# A nanobody against the sulfur carrier protein ThiS from Vibrio

Target sequence: MSDTEIRFNDKPLVLEKPTSVEQLVKEQELPETGFAIALNNKVLPRSKWADKQLEHGDSVNLFRAIAGG

Starting nanobody, numbered sequentially along the chain: QVQLVESGGGLVQAGDSLTLSCAASGRTSILKTMGWFRQHPGKEREFVASINLRIGVKYYADSVKGRFTISRDDVKNMVYLQMNSLKPEDTAVYYCAASLRALPAEEPEEYAYWGQGTQVTVSS

Backbone model:
């Protein structure tokens, strides 16, 4: 079947349609700031979230970002 | 207020397939996740599967992954559980549940609305 499986904070999630990192993160109801996203163990800058489509086997991890000041 | 009604349970043989349906009615626009739990005789309810109602992200318990598929029909406000390759160990009362939160949760306490349950019995 054409379903895509990823891991989000180590939970296996199945995506039934094309989904970007931005769409996934927005559904998690996270605050606007204070966190970062790693895709496959590499930090993905917020400016790239909307353009990055999730693929089968991707690992997405949320990290608390160091707040300035 | 939201009402959930399950249907499709019954007696089947090991190896058979069965589809459960859950109809949601009332103020369904507040729901963000729907899912299925099951309760074996003498045990607590255990998580089976969930689906995010906005973007369709699905989450499965390890014990059913690859055999069960959760799906939805947004037009009919229906959620389905397709159960394939059924085993006697799948015998349980299956409950539809709904949450006001988008995150998948395995804990029954995270689900605000529940159906009445439908019995699935798998004979060997």
């Amino acid at each position: 079947m054409s379903d895509t499986e990823i891991r989000f904070n180590d939970k296996p999630l199945v995506l039934e349609k094309p989904t970007s990192v931005e769409q996934l993160v927005k559904e998690q109801e996270l605050p606007e700031t204070g966190f970062a996203i790693a895709l496959n163990n590499k930090v993905l800058p917020r400016s790239k979230w909307a353009d990055k489509q999730l693929e089968h086997g991707d690992s997405v991890n949320l990290f608390r970002a160091i707040a300035g000041g | 207020q939201v009402q959930l009604v399950e249907s499709g349970g019954g007696l089947v043989q090991a190896g058979d397939s069965l589809t459960l349906s859950c109809a949601a009615s009332g103020r369904t626009s507040i729901l963000k996740t729907m899912g299925w739990f099951r309760q074996h005789p003498g045990k607590e309810r255990e998580f089976v599967a969930s689906i995010n109602l906005r973007i369709g992200v699905k989450y499965y318990a390890d014990s059913v992954k690859g055999r069960f598929t959760i799906s939805r029909d947004d037009v009919k406000n229906m959620v389905y559980l397709q159960m394939n390759s059924l085993k006697p160990e799948d015998t349980a009362v299956y409950y539809c549940a709904a949450s006001l939160r988008a995150l998948p949760a395995e804990e029954p306490e995270e689900y605000a609305y529940w159906g009445q349950g439908t019995q699935v019995t798998v004979s060997s």

Every structure and effect described here is a computed prediction, and none comes from a binding measurement.

## Around the target's Glu27 and Glu29

The first mutant, Ala102→Tyr in the nanobody's CDR3, is predicted to impair binding severely. Alanine only grazes the target's Glu27 and Glu29, and with tyrosine the complex cannot be modelled reliably. There may be too little room for a ring. The starting sequence remains the working design.

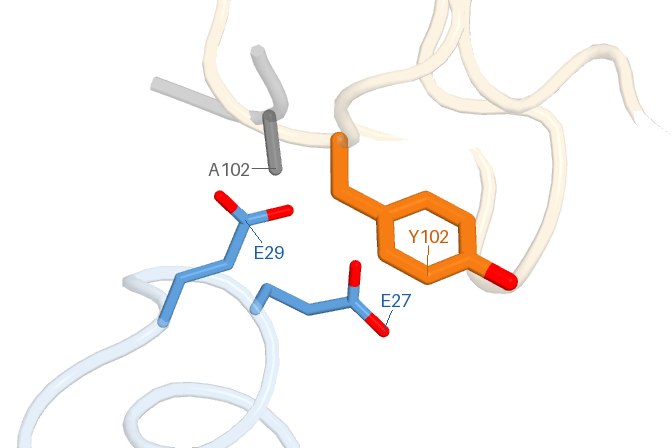
Ala102→Tyr beside target Glu27 and Glu29, with the old side chain in gray, the new one in orange and target residues in blue. Here and below, any dashes link polar atoms that lie close in one sampled model; only those that persist from model to model count as bonds in the text.

Asn52→Arg, in CDR2, is also predicted to impair binding greatly. Asparagine hydrogen-bonds to Glu27 on the target's helix, whereas the mutant finds no dependable placement. Arginine complements glutamate in charge, but it may be too long to replace a short hydrogen-bond donor.

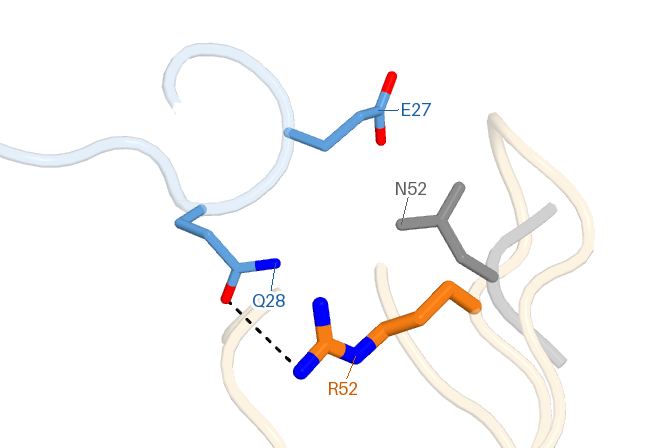
Asn52→Arg near target Glu27 and Gln28.

Binding is predicted to be impaired by Asn52→Tyr + Arg54→Ser. Both original residues engage target Glu27, Asn52 through its hydrogen bond and Arg54 through close contact and a salt bridge. Tyrosine changes the donor's reach and serine removes the charge. The mutant's placement is uncertain, and either edit could be responsible.

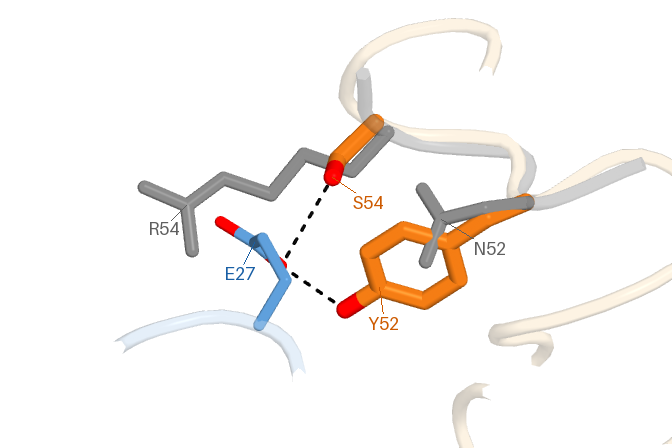
Asn52→Tyr + Arg54→Ser beside target Glu27.

Gly56→Arg + Ala102→Leu is predicted to impair binding heavily. Gly56, in CDR2, lies lightly against the target's Val14 and Glu16, much as Ala102 does against Glu27 and Glu29. No trustworthy complex emerges. Both edits add bulk, so crowding at either site is plausible.

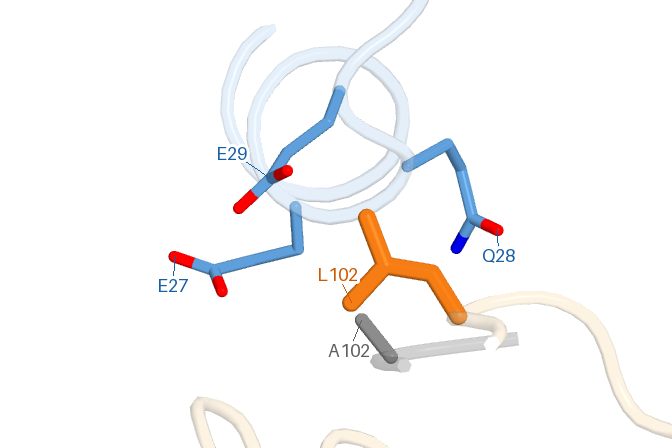
Ala102→Leu near target Glu27, Gln28 and Glu29.

For Lys32→Asn + Gly56→Leu, the prediction is again a large impairment of binding. Lys32, in CDR1, forms a salt bridge with target Glu29 that neutral asparagine cannot reproduce. Leucine replaces a glycine that may give CDR2 needed room or flexibility. With no reliable model, these costs cannot be separated.

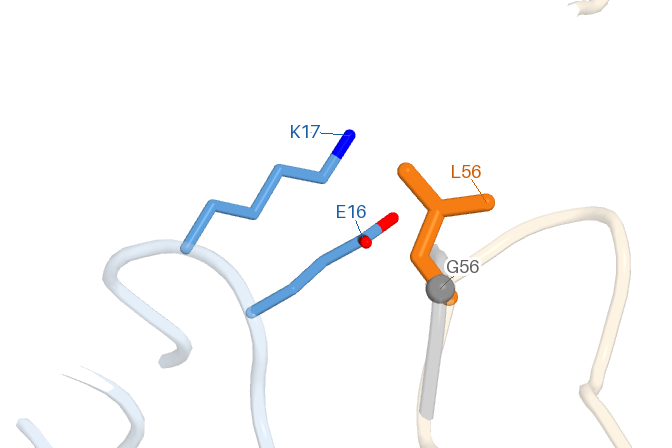
Gly56→Leu near target Glu16 and Lys17, with the mutant laid onto the earlier design's pose.

## CDR2 along the target's strand and helix

Tyr59→Asp + Ala102→His is predicted to impair binding. Tyr59, in CDR2, rests on the target's strand at Lys11, Pro12 and Leu13. Aspartate trades that broad ring for a small charged group, while histidine enlarges the residue beside Glu27 and Glu29. Either change might explain why the mutant cannot be placed with confidence.

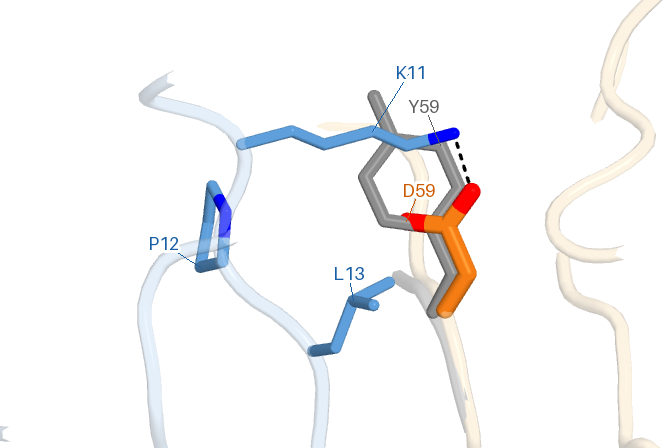
Tyr59→Asp beside target Lys11, Pro12 and Leu13.

The CDR2 pair Val57→Phe + Lys58→Trp is predicted to impair binding sharply. Val57 nestles against the target's Leu13 and Leu15. Lys58 makes a backbone-to-backbone hydrogen bond with Val14, and its side chain lies along Glu16 in a salt bridge. The mutant yields no credible complex, perhaps because the rings obstruct this close approach or because the charge is lost.

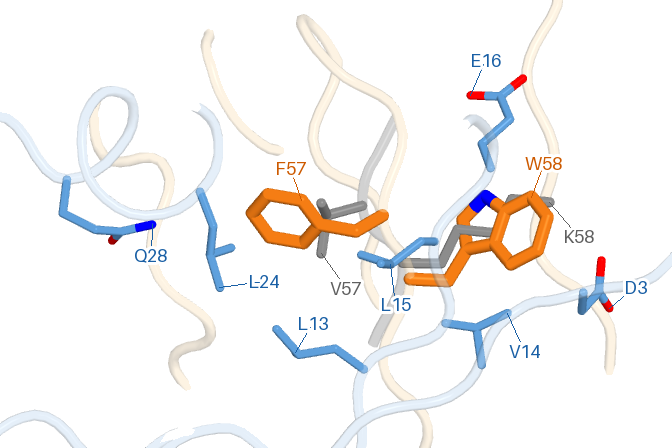
Val57→Phe + Lys58→Trp near target Leu13, Val14, Leu15 and Glu16.

With Ile55→Asn + Gly56→Arg, binding is predicted to be strongly impaired, and the nanobody's position becomes uncertain. Ile55 leans on target Glu27, and asparagine offers less nonpolar surface for that contact. Every replacement of Gly56 so far accompanies a large loss, which suggests that glycine matters, although each comes with a second edit.

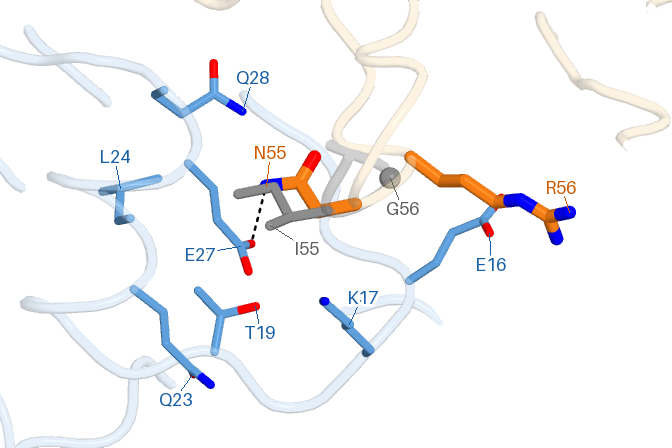
Ile55→Asn + Gly56→Arg near target Glu16, Lys17, Gln23 and Glu27.

Arg54→Met + Tyr59→Phe is predicted to impair binding severely. Methionine keeps a long side chain but cannot form the salt bridge to target Glu27. Phenylalanine keeps the ring that covers Lys11, Pro12 and Leu13 but lacks the hydroxyl. The lost charge is the more obvious suspect, though no dependable model or single edit confirms it. The working design is still the starting sequence.

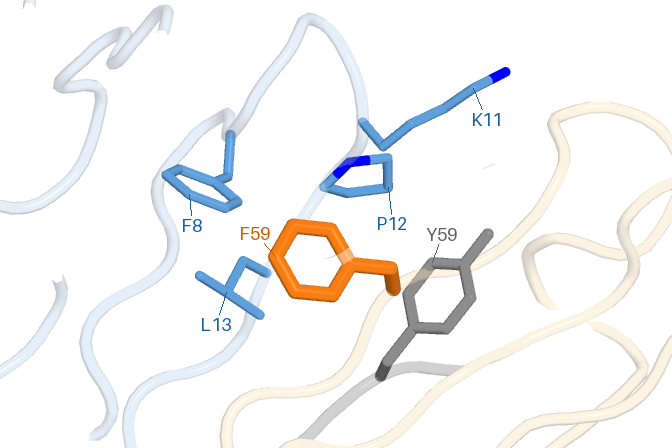
Tyr59→Phe near target Phe8, Lys11, Pro12 and Leu13.

## CDR3 and the neighbouring CDR2

Ala102→Gly is predicted to improve binding. Like alanine, glycine only brushes the target's Glu27 and Glu29, but nanobody Asn52 now also fits closely against Glu27. Removing the methyl group may let the loops settle around the helix, which would agree with the losses in mutants carrying tyrosine, leucine or histidine here. Gly102 enters the working design.

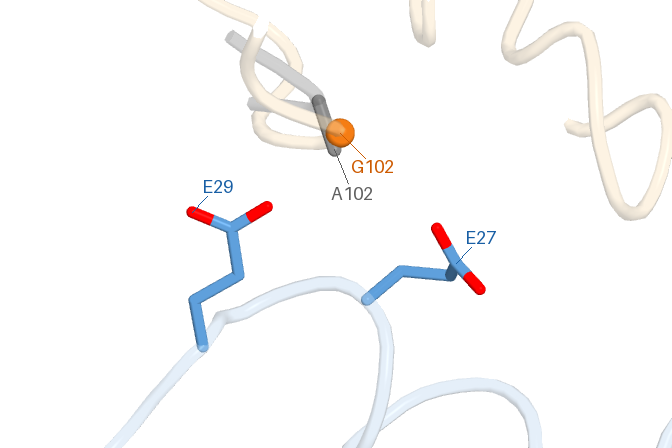
Ala102→Gly beside target Glu27 and Glu29.

Gly102→Ser + Glu106→Asp is predicted to impair binding. Serine hydrogen-bonds to the target's Glu27 and Glu29 and presses against Glu27. Asp106 just reaches Lys11, where Glu106 has no lasting contact. However, nanobody Leu103 loses its contact with Gln28. The new hydrogen bonds may come at the expense of the loop's fit, though the edits are not separated. Neither is kept.

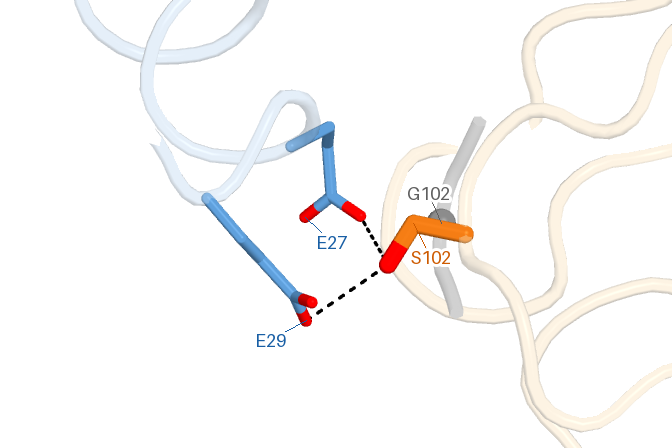
Gly102→Ser beside target Glu27 and Glu29.

A large impairment of binding is predicted for Val57→Thr + Tyr59→Thr. Both original residues cover target Leu13, with Val57 also meeting Leu15 and Tyr59 meeting Lys11 and Pro12. Threonine makes the first site more polar and the second much smaller. The mutant has no reliable placement, plausibly because this hydrophobic patch is poorly covered.

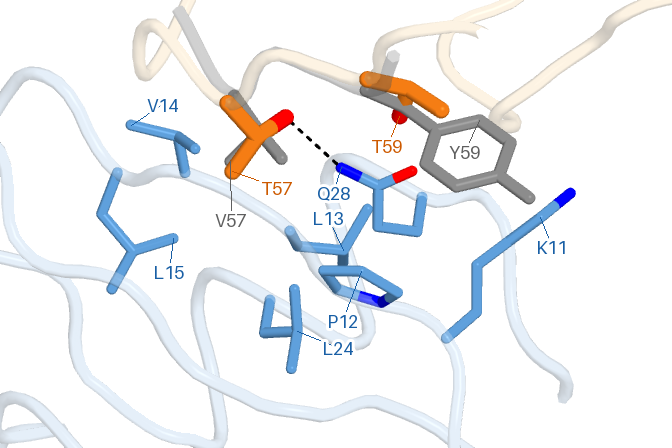
Val57→Thr + Tyr59→Thr along the target strand from Lys11 to Leu15.

Lys58→Arg + Pro104→Leu is predicted to improve binding. Arginine keeps the backbone hydrogen bond to target Val14, and its broad charged tip forms salt bridges with Asp3 and Glu16. Where Pro104 only skims Lys11 and Leu13, leucine lies firmly against both and against Phe8. Elsewhere in CDR3, Leu103 gains contact with target Leu24 and Glu27, and Glu106 forms a salt bridge with Lys11. Either edit could account for the gain, and both join the working design.

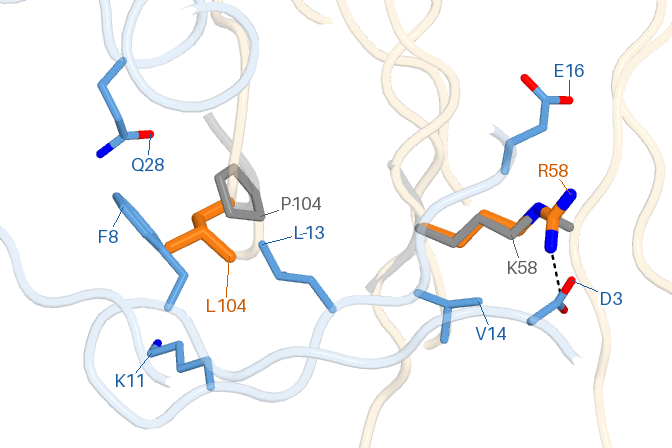
Lys58→Arg + Pro104→Leu near target Asp3, Phe8, Lys11, Leu13, Val14 and Glu16.

Ile55→Thr + Leu100→Ile is predicted to impair binding greatly and is not retained. Ile55 lies against target Glu27, while Leu100 in CDR3 has only marginal contact with Glu29. The mutant cannot be modelled with confidence. As with asparagine, a smaller polar residue at position 55 may weaken the helix contact, but isoleucine's branching at position 100 could also disturb CDR3.

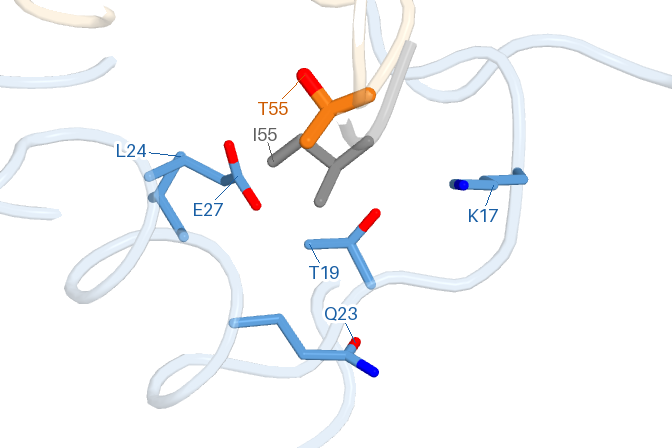
Ile55→Thr near target Gln23, Leu24 and Glu27.

## The tip of CDR3

Leu103→Pro + Ala105→Ser is predicted to impair binding. Leu103 touches the target's Leu13, Leu24, Glu27 and Gln28 and makes a backbone hydrogen bond with Glu27. Proline, which has no backbone NH, sits against Gln28 and Glu29 instead. Position 105 makes no lasting contact as either residue.

The neighbours also shift. The backbone of nanobody Gly102 gains hydrogen bonds to Gln28 and Glu29, but Lys32 no longer lies against Glu29. Asn52 trades its close contact and hydrogen bond with Glu27 for a bond to that residue's backbone. This rearrangement may underlie the loss, and the working design is unchanged.

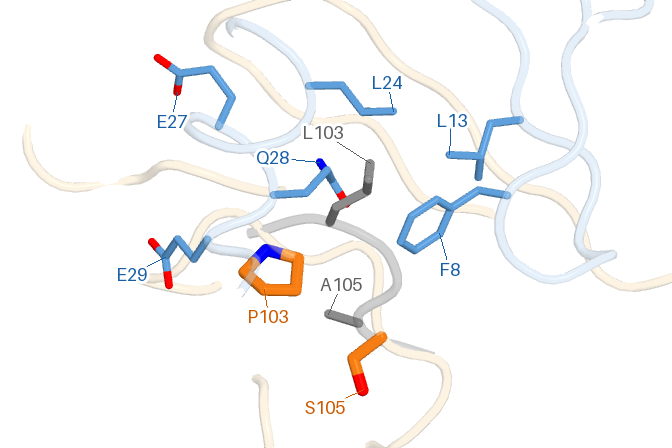
Leu103→Pro + Ala105→Ser near target Leu13, Leu24, Glu27, Gln28 and Glu29.

For Leu103→Phe + Leu104→Gly, binding is predicted to be severely impaired. Phenylalanine retains the backbone bond to target Glu27 and the contact with Gln28, but not those with Leu13 and Leu24. Glycine gives up Leu104's contacts with Phe8, Lys11 and Leu13. Nanobody Gly102 gains a backbone bond to Glu29, while Lys32 loses close contact with it. Giving up both leucines' hydrophobic contacts together may be too costly, and neither edit is kept.

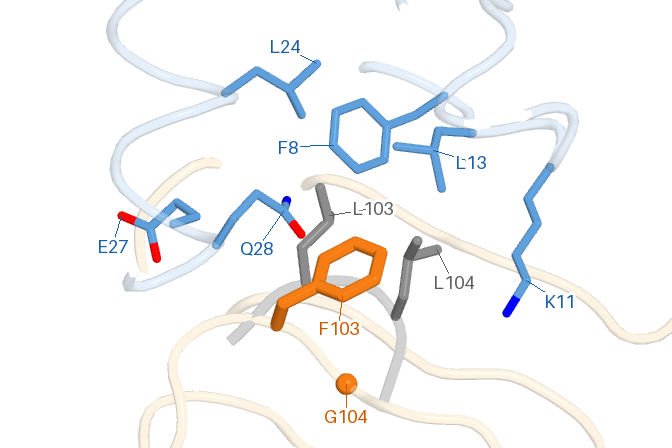
Leu103→Phe + Leu104→Gly near target Phe8, Lys11, Leu13, Leu24, Glu27 and Gln28.

Leu103→Pro + Glu110→Asn is predicted to improve binding. Proline again replaces leucine's contacts with a position against target Gln28 and Glu29, and residue 110 has no lasting target contact before or after. Nanobody Ile55 gains contact with Gln23, and the Gly102 backbone bonds to Glu29. Lys32 loses its close fit against Glu29, and Leu104 leaves Phe8 and Lys11.

Unlike the earlier proline mutant, this one preserves Asn52's original hold on Glu27. Removing a negative charge may also help against an acidic surface. The contacts do not settle the cause, and the opposite outcomes mean proline alone cannot be credited. Both edits are kept.

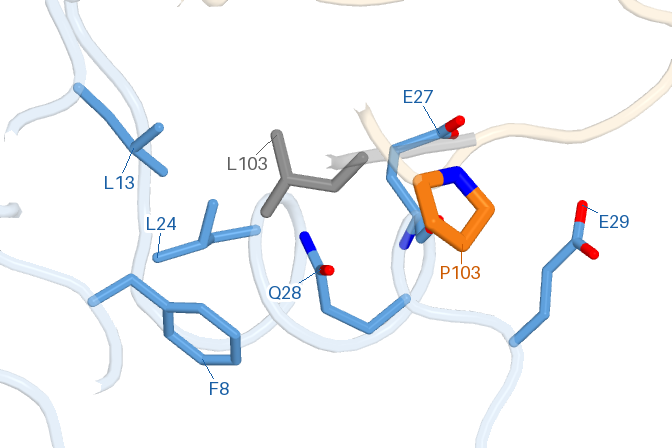
Leu103→Pro near target Leu13, Leu24, Glu27, Gln28 and Glu29.

## The interface as a whole

The best design carries Lys58→Arg + Ala102→Gly + Leu103→Pro + Pro104→Leu + Glu110→Asn. It is predicted to bind far better than the starting nanobody, with a confidently modelled interface.

Final sequence: QVQLVESGGGLVQAGDSLTLSCAASGRTSILKTMGWFRQHPGKEREFVASINLRIGVRYYADSVKGRFTISRDDVKNMVYLQMNSLKPEDTAVYYCAASLRGPLAEEPENYAYWGQGTQVTVSS

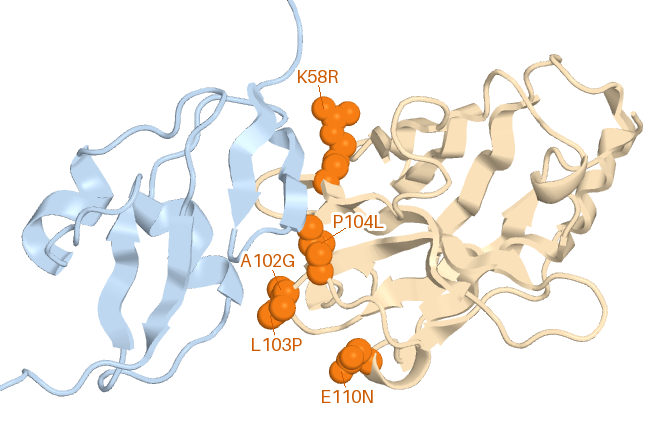
The final complex, with the target in pale blue, the nanobody in pale orange and the side chains that differ from the start as orange spheres.

The predictions favor a binder that meets the acidic end of the target's helix with positive charges and a short hydrogen-bond donor. Target Glu27 is held by Asn52, Arg54 and the nonpolar Ile55, while Glu29 forms salt bridges with Lys32 and Arg101. Glycine is preferred at position 102, where its backbone bonds to Glu29. Pro103 suits Gln28 and Glu29 in the mutant with Asn110, but is not a dependable gain in other combinations.

Along the target's strand, the predictions favor compact, nonpolar Val57 on Leu13, aromatic Tyr59 across Lys11 to Leu13, and a backbone hydrogen bond from position 58 to Val14. Framework Tyr60 also covers Val14. Basic side chains serve the surrounding acids, with nanobody Arg58 pairing with Asp3, Lys65 with Glu5 and Arg72 with Glu16.

The clearest edits to avoid are a bulky residue at position 102 and arginine at position 52. Paired edits also argue, less directly, against replacing Gly56, neutralizing Lys32 or Arg54, putting small polar residues at positions 55, 57 or 59, and crowding positions 57 and 58 with rings.